Stepwise mutation of a helical minibinder against a gamma-glutamylcyclotransferase family protein from Gimesia

The target is a gamma-glutamylcyclotransferase family protein from Gimesia, and the chain used here may be only one domain of it.

Target sequence: MRSRSIREDTGMNDESQTLIFVYGTLKRGFCRAPFLSDQQFLEEACTAPHYALYDCGAYPALVKDNTTGIRIQGELWRVDARGLELLDEVEGVAEQLYARESIELESPLISTGVHAYFYLHDVSQLPRLGDCWTRQT

The binder is a minibinder of 68 residues.

Starting binder sequence: DIRRLAFRTARSFEEIKIGIAHLRSMLASPGGASPEDIRLLLEYIAQAAENYERYSERLAEAIREEQQ

The site on the target combines greasy and charged surface. Pro34 and Phe35 lie on one helix beside Arg32, while Leu86, Glu89, Val90 and Glu95 lie on another. Loop residues, among them Cys31, Ala58, Leu97 and His121, complete the edge. The binder covers this surface with two helices. From helix 1, Phe7 packs against target Glu95, Leu97 and His121; Arg11 hydrogen-bonds to the backbone of Glu89 and Val90 and forms a salt bridge with Glu95; Glu15 pairs with Arg32; Ile18 sits against Phe35, Glu89 and Val90; and His22 reaches Pro34, Phe35 and Leu86. From helix 2, Asp37, Leu40, Leu41 and Tyr44 gather around Pro34, Phe35 and Arg32.

All structures and binding effects described here are computed, not measured, and may be mistaken. Each step is compared with the parent sequence, meaning the best design so far, and only a predicted improvement replaces it.

The first step builds M26L + D37A from the parent sequence, and toward the target the variant is predicted to be much the weaker binder. The parent sequence is kept. Residue 26, on helix 1, makes only marginal contact with target Pro34 and Ser37 as either Met or Leu. On helix 2, Asp37 packs against Pro34, and Ala37 hardly reaches it. The shorter side chain probably leaves Pro34 less covered, although the two mutations are not separated.

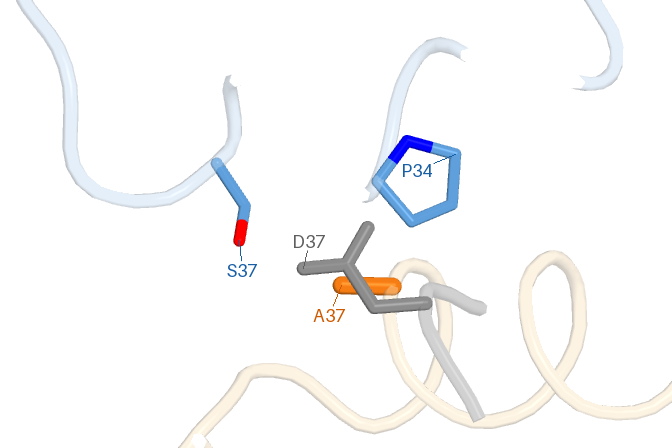
Close-up of D37A near target Pro34 and Ser37, with the old side chain in gray, the new one in orange and the target's residues in blue. Only one of the repeated predictions is pictured each time, with dashes for its possible hydrogen bonds; the text follows the consensus of the predictions, so the two can differ.

For R11F + E14T vs. the parent sequence, predicted binding is roughly a tie, and the parent sequence stays. Both residues are on helix 1. Arg11 loses its hydrogen bonds to the backbone of Glu89 and Val90 and its salt bridge with Glu95; Phe11 instead packs against Gly92, Glu95 and Leu97. Glu14, a like charge near Glu95, becomes a Thr without lasting contact. The new aromatic packing may offset the lost polar contacts.

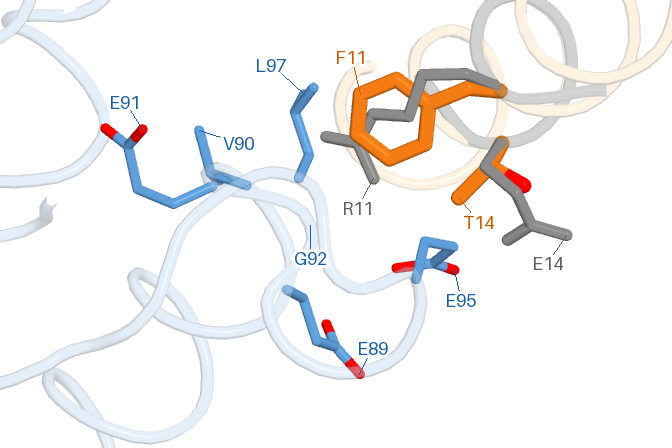
Close-up of R11F and E14T near target Glu89, Val90, Glu91, Gly92, Glu95 and Leu97.

The I18L + Y44H pair severely compromises predicted affinity for the target, so it is not carried forward. In the parent sequence, Ile18 packs against Phe35, Glu89 and Val90 from helix 1, and Tyr44 against Arg32 and Phe35 from helix 2. The variant's model does not settle into a dependable arrangement, so its new contacts cannot be read. Replacing Tyr with the smaller, more polar His may cost packing on Phe35, but the share of each mutation is unknown.

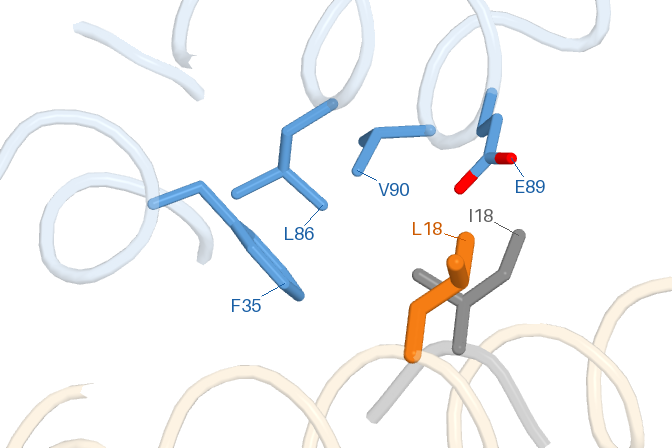
Close-up of I18L near target Phe35, Leu86, Glu89 and Val90.

I18P + D37Y is expected to weaken binding by a large margin, and the parent sequence again remains. Ile18 gives up its place against Phe35, Glu89 and Val90, and Asp37 its packing on Pro34. No trustworthy placement is predicted for either replacement. Proline generally disrupts the middle of a helix, which is a likely contributor here, though the pair does not show how much Tyr37 adds.

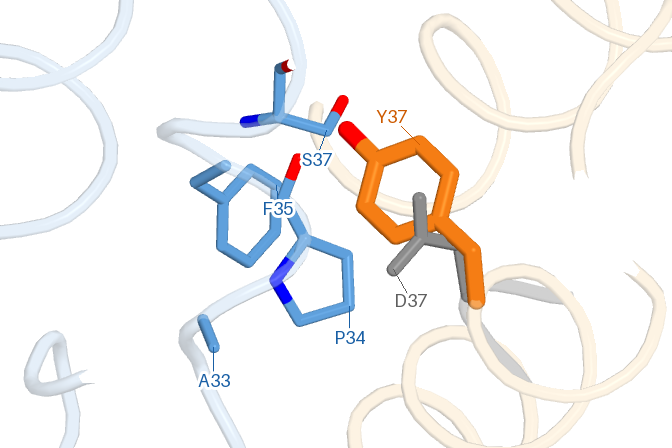
Close-up of D37Y, laid onto the earlier design's pose, near target Ala33, Pro34, Phe35 and Ser37.

The affinity predicted for F7Y + R11L is a steep decline from the parent sequence, which is retained. Both mutations fall on helix 1, where Phe7 packs against Glu95, Leu97 and His121 and Arg11 bonds to the Glu89–Val90 backbone and to Glu95. The model of the variant is too uncertain to give replacement contacts. Leu11 carries no charge to pair with Glu95, a plausible part of the loss, but the mutations are not tested apart here.

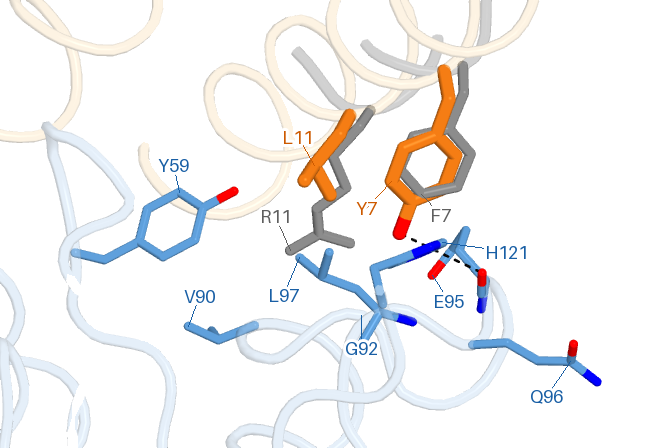
Close-up of F7Y and R11L near target Tyr59, Val90, Gly92, Glu95, Gln96, Leu97 and His121.

As long as G19L + D37F is included, the binder is predicted to underperform the parent sequence badly; the pair is dropped. Gly19, on helix 1, makes only slight contact with Phe35, whereas Asp37 packs on Pro34. The variant has no reliably predicted pose. Leucine is much bulkier than glycine and may crowd the helix against the target, but Phe37 could equally be responsible.

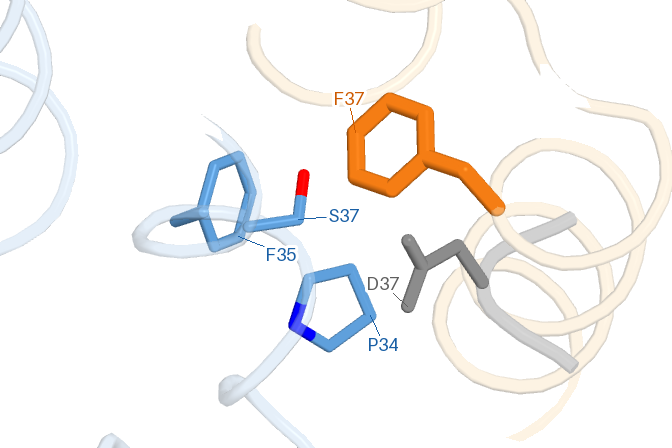
Close-up of D37F near target Pro34, Phe35 and Ser37.

The next variant, R11G + Y44F, is predicted to be far the weaker binder, and the parent sequence is unchanged. Gly11 has no side chain with which to replace the hydrogen bonds to Glu89 and Val90 or the salt bridge with Glu95. Phe44 keeps the aromatic ring of Tyr44 but not its hydroxyl. Since the modelled pose is unreliable, the loss of the Arg11 side chain is only the likelier explanation.

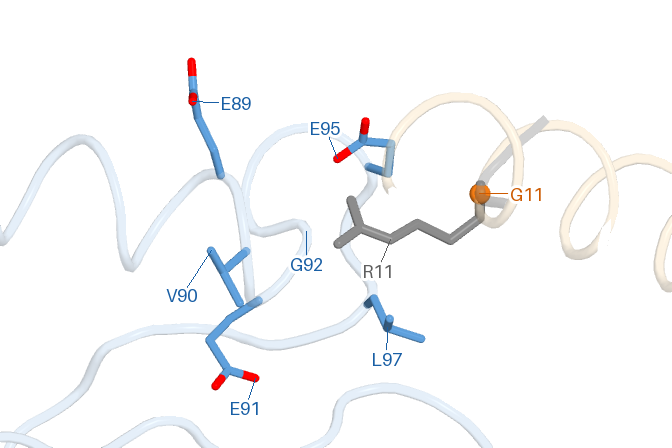
Close-up of R11G, laid onto the earlier design's pose, near target Glu89, Val90, Glu91, Gly92, Glu95 and Leu97.

For F7H + Y44L vs. the parent sequence, the predicted advantage goes plainly to the parent sequence, which stays in place. His7 loses the steady contacts that Phe7 makes with Glu95, Leu97 and His121. Leu44, by contrast, still packs on Arg32 and Phe35 and adds Pro34. Elsewhere on helix 2, Asp37 shifts from Pro34 to Ser37, and Leu40 also leaves Pro34. The contacts lost at residue 7 may matter most, but the pair leaves this open.

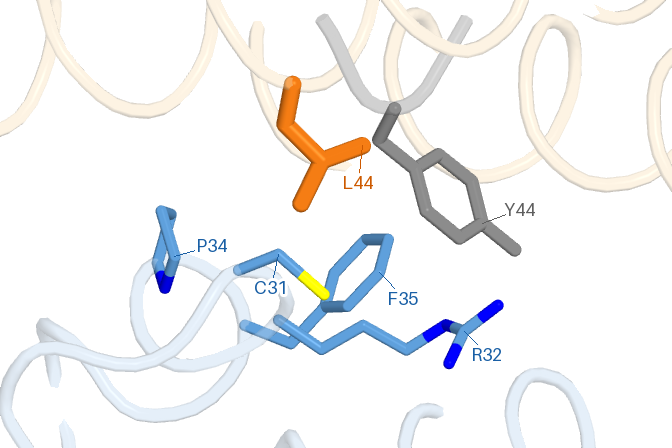
Close-up of Y44L near target Cys31, Arg32, Pro34 and Phe35.

The N51Q mutation boosts predicted affinity for the target, and the variant becomes the new parent sequence. Asn51, on helix 2, has no lasting contact; the longer Gln51 just reaches Ala58. Other contacts shift as well: Arg11 now packs on Leu97 and Leu40 on Gly29 and Phe30, while Glu14 is no longer close to Glu95 and His22 loses Leu86. The slight contact at residue 51 hardly explains the gain by itself, and the wider shifts may contribute.

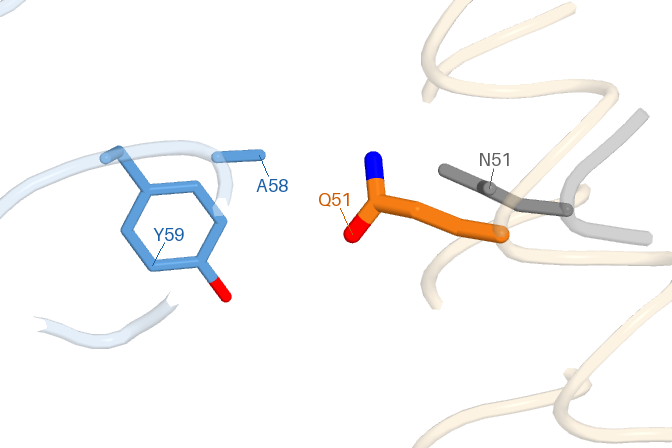
Close-up of N51Q near target Ala58 and Tyr59.

F7Y, now alone and in the new parent sequence, is expected to weaken binding; it is not kept. Phe7 packs against Glu95, Leu97 and His121. Tyr7 gains a hydrogen bond to the backbone of Glu95 and still packs on His121, but its packing on Leu97 is gone. The added polar hydroxyl probably suits this partly greasy pocket less well than the plain ring.

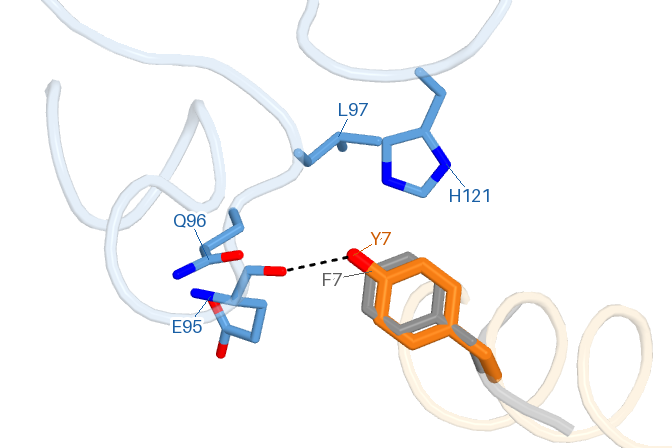
Close-up of F7Y near target Glu95, Gln96, Leu97 and His121.

The affinity predicted for L40D + Y44K shows a large decline from the parent sequence, which is kept. On helix 2, Leu40 packs on Gly29, Phe30, Cys31 and Pro34, and Tyr44 on Cys31, Arg32 and Phe35. The variant's pose is not resolved with confidence. Both mutations put charge where mostly nonpolar contacts were, and Lys44 would also bring positive charge toward Arg32, so either could be harmful.

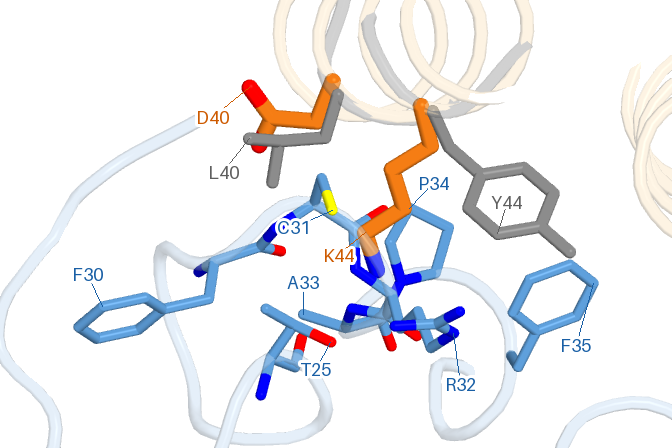
Close-up of L40D and Y44K, laid onto the earlier design's pose, near target Thr25, Phe30, Cys31, Arg32, Ala33, Pro34 and Phe35.

As long as R8F + H22F is included, the binder is predicted to outbind the parent sequence, and the pair is carried forward. Both residues are on helix 1. Arg8 trades hydrogen bonds to Tyr119 and His121 for Phe8 packing on Leu97 and His121. His22 gives up its hydrogen bond to the Pro34 backbone, and Phe22 packs on Pro34, Phe35 and Leu86. Greater greasy contact is a reasonable explanation, though the gain cannot be assigned to either mutation.

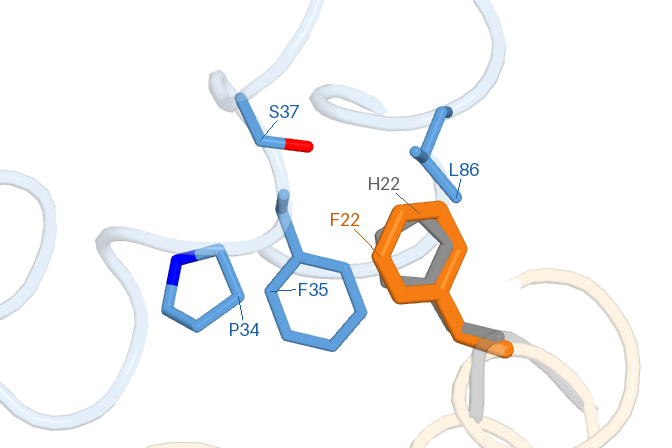
Close-up of H22F near target Pro34, Phe35, Ser37 and Leu86.

The M26T variant is predicted to be neither clearly stronger nor clearly weaker toward the target, and the parent sequence stands. Met26 only grazes Ser37, and Thr26 makes no lasting contact. With so little interface at this position, there is probably little to lose.

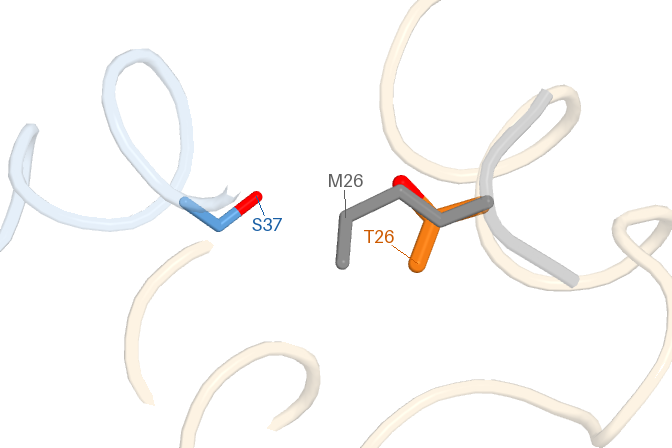
Close-up of M26T near target Ser37.

For E15R vs. the parent sequence, the predicted binding advantage lies with the parent sequence, and the mutation is rejected. Glu15, on helix 1, forms a salt bridge with target Arg32. Arg15 instead places a like charge near Arg32, though it does pack on Tyr59. Repulsion in place of attraction is the likely reason, and the new packing does not appear to compensate.

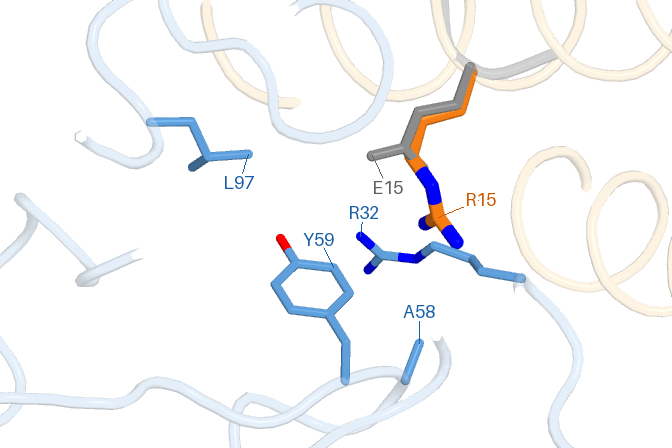
Close-up of E15R near target Arg32, Ala58, Tyr59 and Leu97.

The L5N + F8H pair largely spares predicted affinity for the target, and the parent sequence is retained. Residue 5 has no lasting contact as either Leu or Asn. Phe8 packs on Leu97 and His121, whereas His8 only lightly meets Tyr59, Leu97, Tyr119 and His121. This edge of the site may tolerate either ring, although a small effect from residue 5 cannot be excluded.

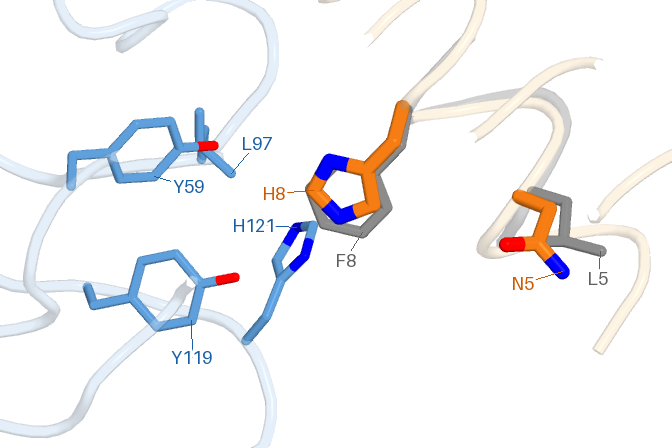
Close-up of F8H and L5N near target Tyr59, Leu97, Tyr119 and His121.

L41R is expected to weaken binding greatly, and the parent sequence remains. Leu41, on helix 2, packs on Pro34 and Phe35. No dependable pose is predicted with Arg41. A long, charged side chain is probably a poor replacement for leucine against these two nonpolar residues, and here no second mutation shares the blame.

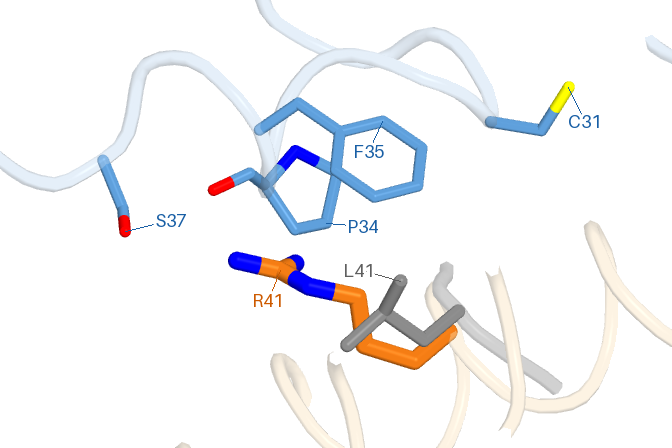
Close-up of L41R, laid onto the earlier design's pose, near target Cys31, Pro34, Phe35 and Ser37.

The affinity predicted for I18N + E36N is a decline from the parent sequence, so the pair is set aside. Asn18 only brushes Phe35, Glu89 and Val90, where Ile18 packs firmly. Residue 36 has no steady contact before or after. Nearby, Arg11 loses its hydrogen bond to the Glu89 backbone and Glu15 its salt bridge with Arg32. The polar Asn probably fits this greasy patch poorly, though E36N is not excluded as a cause.

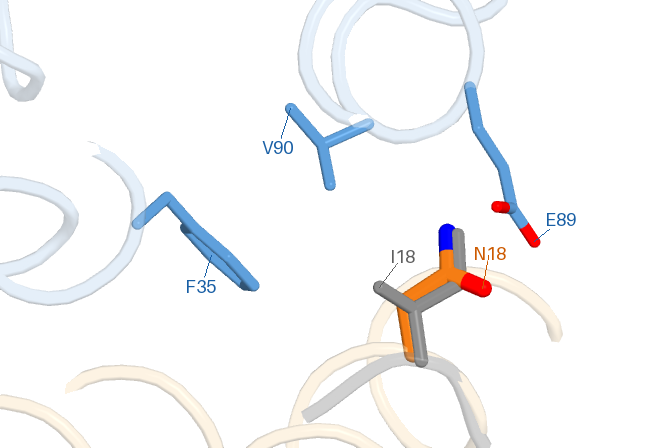
Close-up of I18N near target Phe35, Glu89 and Val90.

The best design overall is therefore the parent sequence carrying N51Q, R8F and H22F, predicted to bind far more strongly than the starting binder.

Final binder sequence: DIRRLAFFTARSFEEIKIGIAFLRSMLASPGGASPEDIRLLLEYIAQAAEQYERYSERLAEAIREEQQ

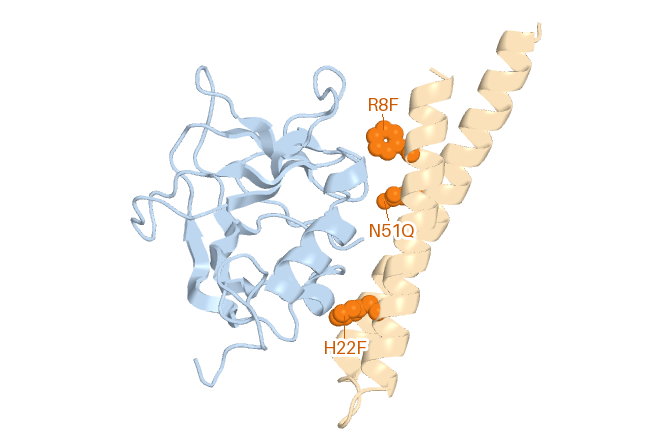
The whole final complex, with the target in pale blue, the binder in pale orange and the side chains that differ from the start as orange spheres.

Taken together, the predictions favor a binder that lays nonpolar side chains over target Pro34, Phe35, Leu86, Val90 and Leu97 and places charge only where the target offers a partner. Position 7 favors Phe, since Tyr alone is predicted to be worse. Position 41 favors Leu, and a charged residue there is best avoided. Position 15 favors an acidic residue facing Arg32, not a basic one. These three lessons rest on single mutations.

The others are less certain because mutations came together. Ile18, Asp37, Leu40 and Tyr44 appear worth keeping, since every replacement tried at them belongs to a losing pair. Arg11 suits the acidic edge around Glu95; Phe may substitute for it, but Leu and Gly appear only in much weaker variants. Phe22 is favored over His within a winning pair, while position 8 seems to accept Phe or His. Gln51 is a favorable change in its own right, though its contacts only partly explain why. Position 26 tolerates Thr and offers little to gain. Above all, the predictions advise against proline within helix 1 and against charge set on the greasy Pro34–Phe35 surface without a partner.